# Designing a minibinder for a Rhodospirillaceae cyclase/dehydrase

The surface we are looking at has two neighboring parts: the exposed edge of a beta strand, and a helical stretch where several leucines lie near an arginine and a glutamate. It belongs to our target, a cyclase/dehydrase from Rhodospirillaceae, and a 78-residue minibinder covers both parts.

Here is the target sequence, which may be one domain of the protein: MARYHAERPVPFSADQMFDLVADVERYPEFVPWWTAARVTHTTPTLYHTTQSMGLGPVHLTFASETHLRRPERIHVTATGGGVRTLVLTWQFTPRPQGCLTRLDMTLEMTSPALDLLVGRLSREAARTLVEAFERRARAVYPRHGRLARPGLTRP

And here is the starting binder: SVRIDLRALARYYADDGSRQALRAARRLAELAEQGKTRAGLRLAAAYLRFERKERRGEATDEDVEDFEDFADHVDEED

A model of the two together, with the target as the first chain:
Amino acid sequence: MARYHAERPVPFSADQMFDLVADVERYPEFVPWWTAARVTHTTPTLYHTTQSMGLGPVHLTFASETHLRRPERIHVTATGGGVRTLVLTWQFTPRPQGCLTRLDMTLEMTSPALDLLVGRLSREAARTLVEAFERRARAVYPRHGRLARPGLTRP
Amino acid sequence: SVRIDLRALARYYADDGSRQALRAARRLAELAEQGKTRAGLRLAAAYLRFERKERRGEATDEDVEDFEDFADHVDEED
């Protein structure tokens, strides 16, 4: 069983970060190892997704359910197709200068050998997610809660 | 679904560069040529268990011999 968690304060609101993470079909634009994502059913609080990703020598395609509690929580679950259990939770906690973005992941594959290999590769990949979303936020949103810096005030 | 590219896995281990990673990489390439994906996955997992011991300074000469013997015979059926 692979587990990963990370926290990162970001200078974007909980609403802003939530909306980026909830828009799963955009992930291939800025997460290099995320190769496809398609939403197949949507309500205000739930969507179903088919996702594909390439983790080096391993290619995964699986269906997942995503539960939404805007703006504070996104909860993803999957089982099937070689995945015994995937639970991935995003949390966005408001802070004076933006929000605290938290990622928790638990992954277990159906076979022990697969669990070791995919567990290693998925932790390596997950480590990059929060940074990728912050980088994407800087590209798509106006600045939030920061004082101007010398390089940012240049003409 | 899960798909394993055994040749890419061999290259992944070859990039590690340690002696036992290179041995695993060579065996993975052989198993890939023979279409033996299940054996290749078992070898990859065995190397990851060994590599963890080695990084912790806990790997013995017996651990090295056991890994090498496993790699040589991983595709033999009972």

Every structure and outcome you will meet comes from computer prediction and an assessment of the modelled interface, with nothing measured.

The binder's first strand pairs with the target's strand around H59 and T61. Its first helix lies against target P57, L117 and L121, and its third helix runs along the target from A113 to R120. We compare each variant with the best design so far, which I call the template.

## The third helix and the surface beyond

We begin with E51L. In the template, binder E51 reaches from the third helix to form a salt bridge with target R120. The variant is expected to be a weaker binder, so we set it aside. Leucine finds no lasting contact with the target, and the likely cost is the lost charge pair, which a hydrocarbon side chain cannot replace.

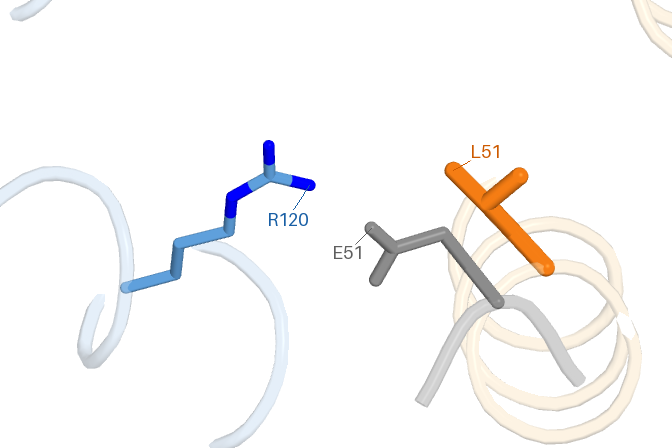
E51L is shown near target R120, with the old side chain in gray, the new one in orange and the target in blue. These views use one predicted model apiece and draw its polar contacts as dashes; some don't hold up in repeat predictions, and the text doesn't count them.

Next comes A29E, at a position in the binder's second helix that has no regular contact with the target. In silico, it performs about as well as the template, which stays. The glutamate doesn't engage the target either, which probably explains why the added charge matters so little.

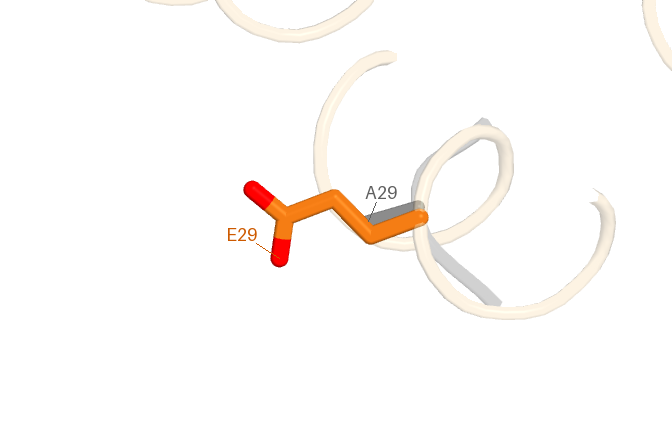
A29E is shown with no target residue near enough to draw.

## The nonpolar center

Now take L9H together with A45G. Binder L9, in the first helix, rests against target P57 and L117, while A45, in the third, sits against target A113. The pair is computed to be strongly unfavorable and is dropped. The binder can no longer be placed on the target with confidence, so we have no new contacts to read. A polar histidine may suit that greasy site poorly, and glycine may loosen the helix, but this variant cannot separate the two effects.

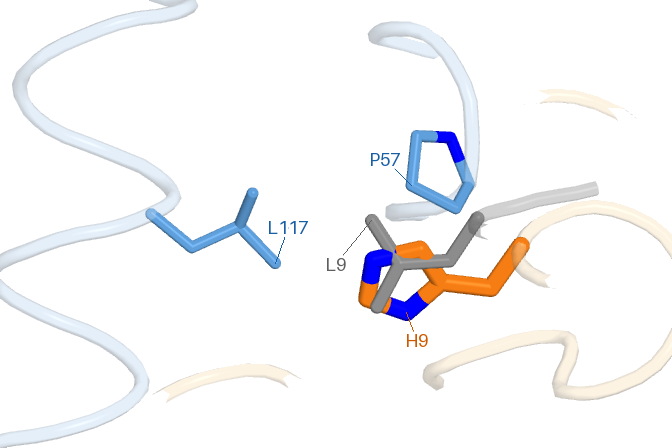
L9H is shown with target P57 and L117.

I4E changes the binder's first strand, where the isoleucine leans on target V58. This variant is expected to be a far weaker binder, and the template stands. Again, the prediction gives no reliable arrangement of the complex. My inference is that the position needs a nonpolar side chain, since burying a carboxylate strips away its water without offering a partner in return.

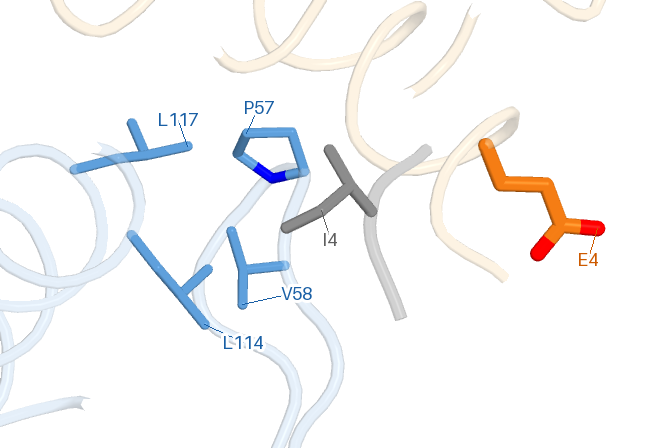
The I4E variant is laid onto the earlier design's pose, with target P57, V58, L114 and L117.

## The charged rim and the strand edge

With R55D we reverse a charge in the third helix, where binder R55 lies close to the similarly positive target R120. The substitution is computed to be about neutral and is not kept. You might expect a new salt bridge, but the aspartate makes no steady contact with the target. The like-charge pairing is gone, which suggests it was costing little.

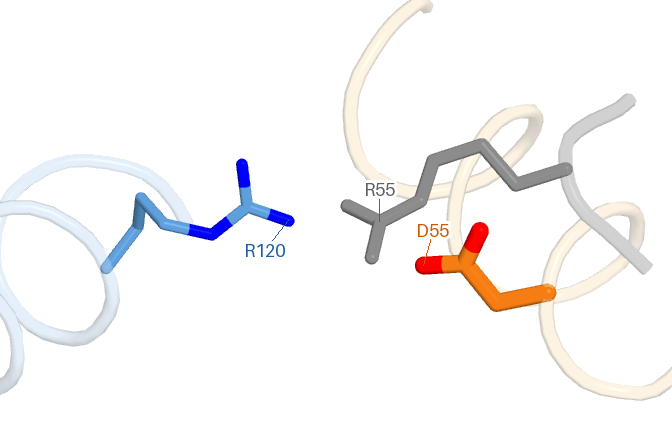
R55D is shown with target R120.

The next variant combines S1E, I4V and L41I. Binder S1 makes backbone hydrogen bonds with target T61 and G81, I4 touches target V58, and L41, in the third helix, nestles against target A113, L114 and L117. The combination outperforms the template in silico, and all three substitutions carry forward.

E1 keeps the same backbone bonds. V4 only grazes target P57, V58 and L114, and I41 holds A113 and L114 but lets go of L117. These contacts don't explain the gain, and no single substitution can take the credit. We do see that, in this company, position 4 accepts a smaller side chain that remains nonpolar.

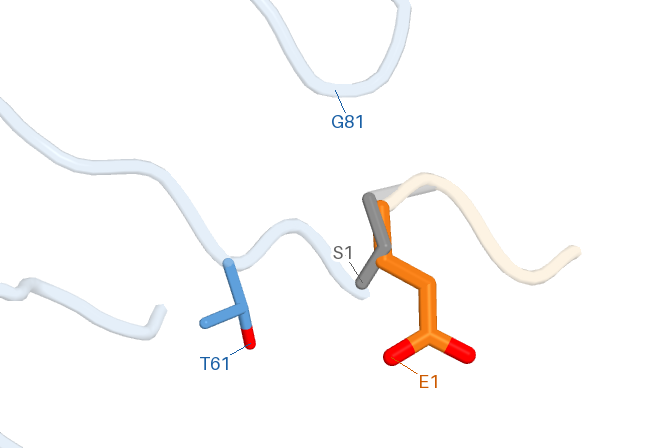
S1E is shown with target T61 and G81.

## Where helix meets helix

On this new template we try A29E with A45G. Binder A29 is away from the interface, and A45 touches target A113. The variant underperforms in silico and is left behind. E29 still has no target partner, while G45 only brushes target A113 and L116. Since A29E was neutral earlier, suspicion falls on the glycine.

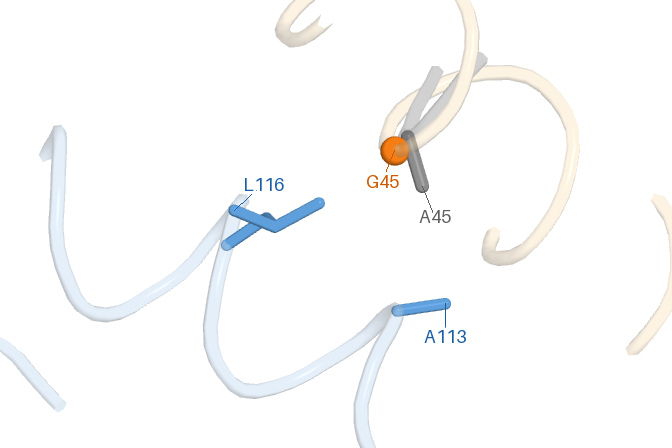
A45G, from the variant that includes A29E, is shown with target A113 and L116.

Here is A45G alone, removing the methyl group that meets target A113. It is computed to be unfavorable, so alanine stays. Glycine again makes only glancing contact with target A113 and L116, and this time we can assign the loss to it. Alanine probably helps by filling a small space between the helices, and by favoring a helical backbone more than flexible glycine does.

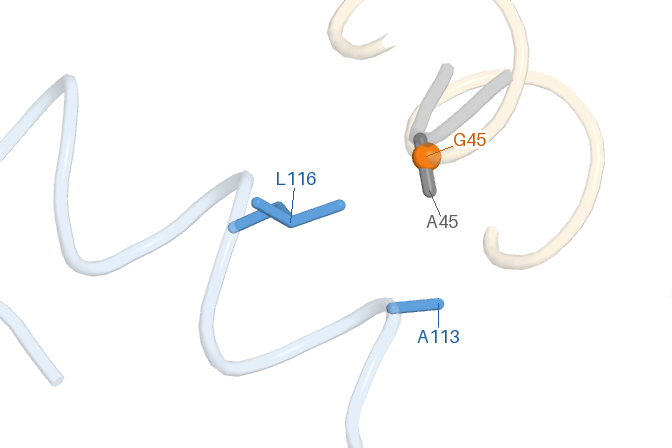
A45G is shown with target A113 and L116.

Now consider R3L with L48W. Binder R3 pairs through its backbone with target H59, and L48, in the third helix, lies against target L116 and L117. The variant is expected to be a much weaker binder, and neither substitution is kept.

L3 preserves the backbone bond. The tryptophan leaves target L116 and spreads over L117, R120 and L121, while binder V4 picks up target L117. So new contacts need not mean a better fit. The bulky ring may disturb how the helices sit together, although losing the arginine could also contribute.

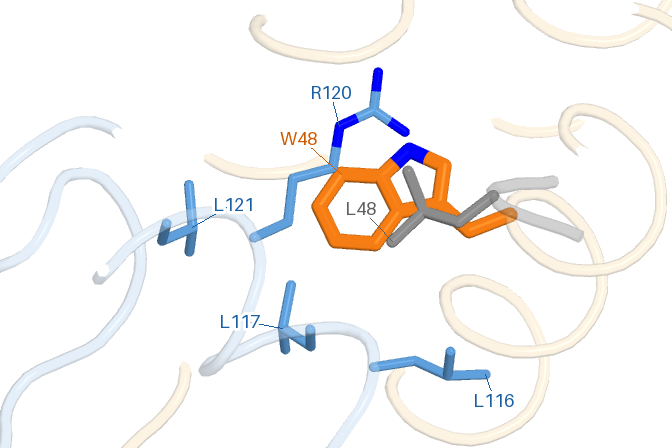
L48W is shown with target L116, L117, R120 and L121.

## The outer helices and the helical contact

Q34R and E77L fall in the binder's second and fourth helices, where neither original residue has a persistent contact with the target. Together they are computed to be favorable, and this becomes our template. Neither new residue engages the target, so the contacts offer no explanation. An effect on the binder's own fold or overall charge is possible.

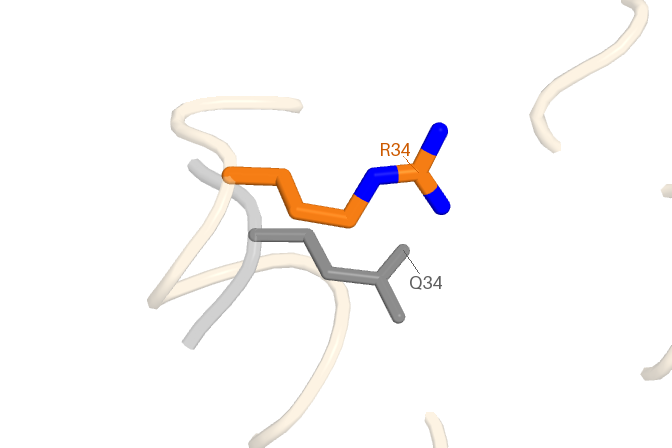
Q34R is shown with no target residue close enough to appear.

We apply A45G to this template, in which binder A45 touches both target A113 and L116. The variant underperforms in silico and is discarded. Glycine retains just a faint touch on L116, consistent with the methyl group providing useful packing.

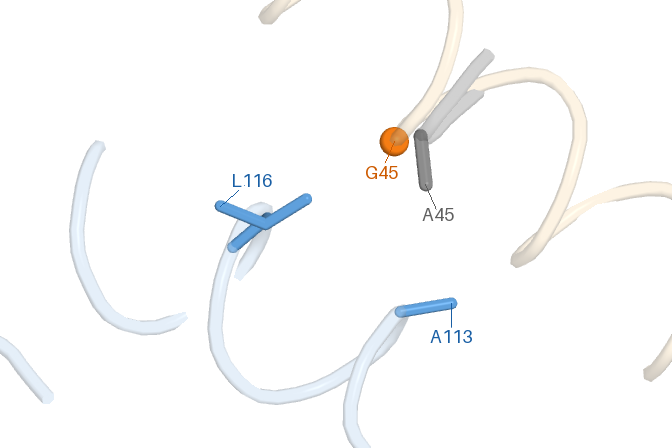
A45G is shown on the updated template, beside target A113 and L116.

Then we have D16E with A45G. Binder D16, in the first helix, has no stable target contact, and A45 rests on target A113 and L116. This variant is expected to be a weaker binder, so the template holds. The longer glutamate reaches target R120 and forms a salt bridge, while glycine hardly meets A113 and L116. Whatever the bridge adds, it apparently does not cover the cost of the glycine.

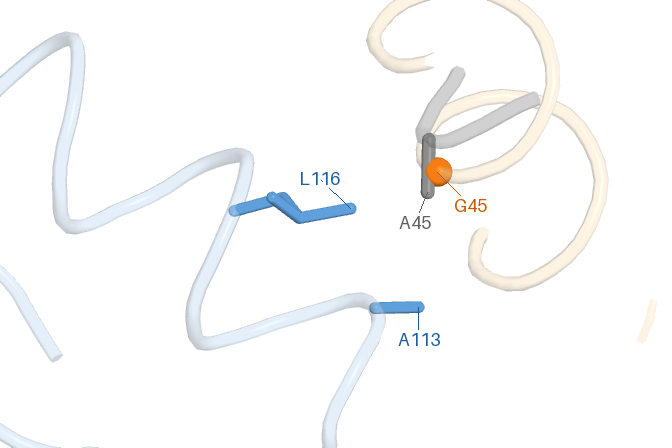
A45G, from the variant that includes D16E, is shown with target A113 and L116.

A related variant carries D15R, D16E and A45G. Neither of these first-helix aspartates has a steady target partner, and A45 again starts against target A113 and L116. The set is computed to be unfavorable and is not adopted. R15 does not engage the target, E16 bridges to target R120, and G45 skims its neighbors. The simplest reading is that the glycine is still the liability.

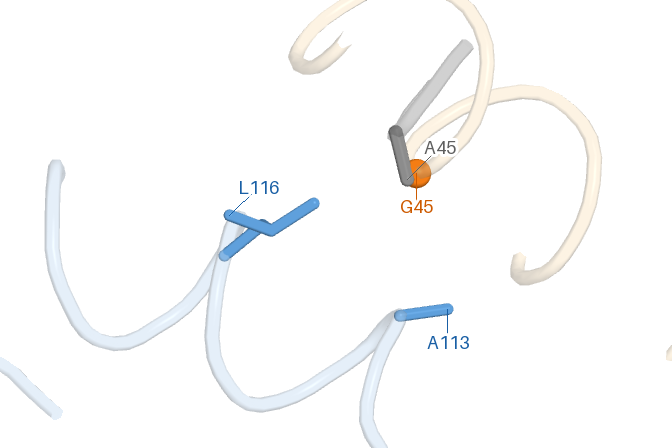
A45G, from the variant that includes D15R and D16E, is shown with target A113 and L116.

## The first helix and the paired strand

Y13F removes a hydroxyl group from the binder's first helix, where the tyrosine lightly touches target L117. The variant is expected to be a stronger binder and becomes the template. F13 itself has no steady target contact, but its neighbor, binder Y12, now packs against target E124. The benefit may therefore be indirect, with the less polar ring letting the helix settle so that Y12 is better placed.

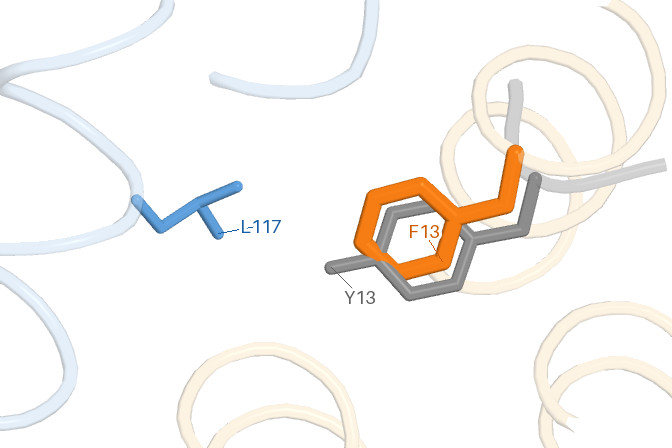
Y13F is shown with target L117.

Next, R3M, A8S and A45G arrive together. Binder R3 has both a backbone bond and packing with target H59, A8 in the first helix touches target P57, and A45 touches target A113. In silico the variant is roughly level with the template, which we keep.

M3 retains only the backbone bond, S8 still meets P57, and G45 grazes A113 and L116. Elsewhere, binder I41 loses target A113. Around target R120, binder Y12 gains packing, D16 forms a salt bridge, and R55 is no longer close. Those changes may offset the usual cost of glycine, though we cannot say which substitution brings them about.

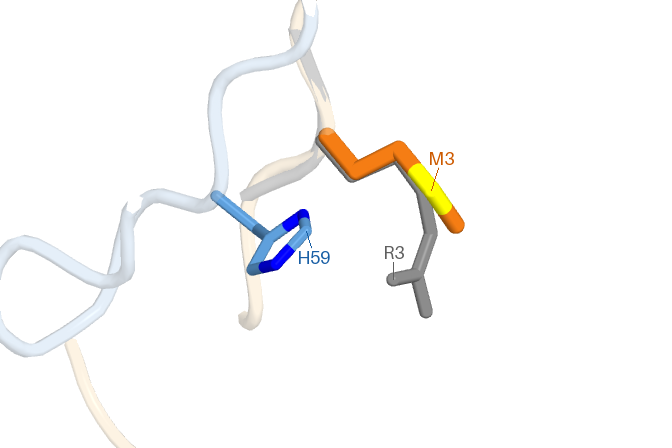
R3M is shown with target H59.

Now look at E1P with R49N. Binder E1 makes backbone hydrogen bonds to target T61 and G81, and R49, in the third helix, lies against target L116. The pair is computed to make little difference, and the template is unchanged. Proline keeps the bond to T61 and packs against that residue but loses the bond to G81, while the shorter asparagine scarcely reaches L116. The gains and losses may cancel, or each may simply be small.

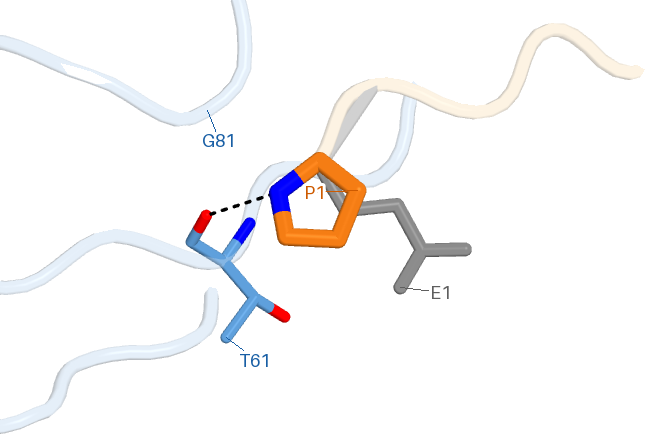
E1P is shown with target T61 and G81.

## The interface as a whole

The best design is the template established by Y13F. It carries S1E, I4V, Y13F, Q34R, L41I and E77L, far outperforms the starting design in silico, and has a confidently predicted interface.

Here is its sequence: EVRVDLRALARYFADDGSRQALRAARRLAELAERGKTRAGIRLAAAYLRFERKERRGEATDEDVEDFEDFADHVDELD

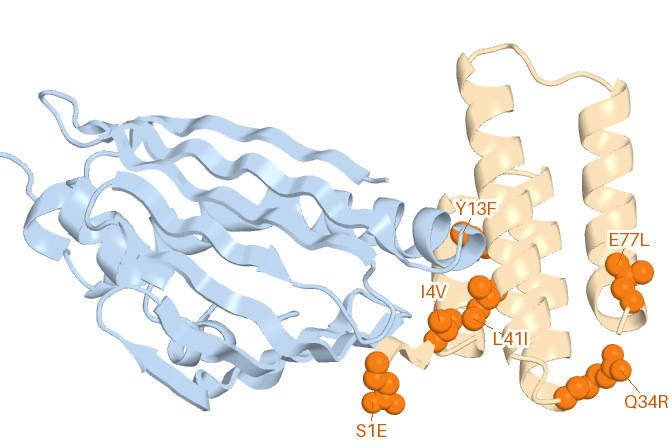
The final complex is shown with the target in pale blue, the binder in pale orange and the side chains that differ from the start as orange spheres.

So what does this target want? Along its strand edge, the predictions favor backbone pairing, from binder E1, R3 and D5 to target T61, G81, H59 and P57. Positions 1 and 3 keep some of that pairing with several different side chains. Beside them, the favored design has V2 against target L60 and L114, and a nonpolar residue at position 4.

Across the center, the predictions favor small to medium nonpolar side chains. Binder A8 and L9 cover target P57, while L9, I41, A45 and L48, helped by R49, cover the patch formed by target A113, L114, L116 and L117. At the rim, they favor an acid at binder position 51 facing target R120, and phenylalanine at 13 next to Y12, which hydrogen bonds to target R120 and E124 and packs against L121 and E124.

The predictions argue against a glutamate at binder position 4, against giving up the salt bridge at 51, and against glycine at 45, which at best breaks even alongside other substitutions. Histidine at 9 and tryptophan at 48 also deserve caution, though each appears only together with another substitution.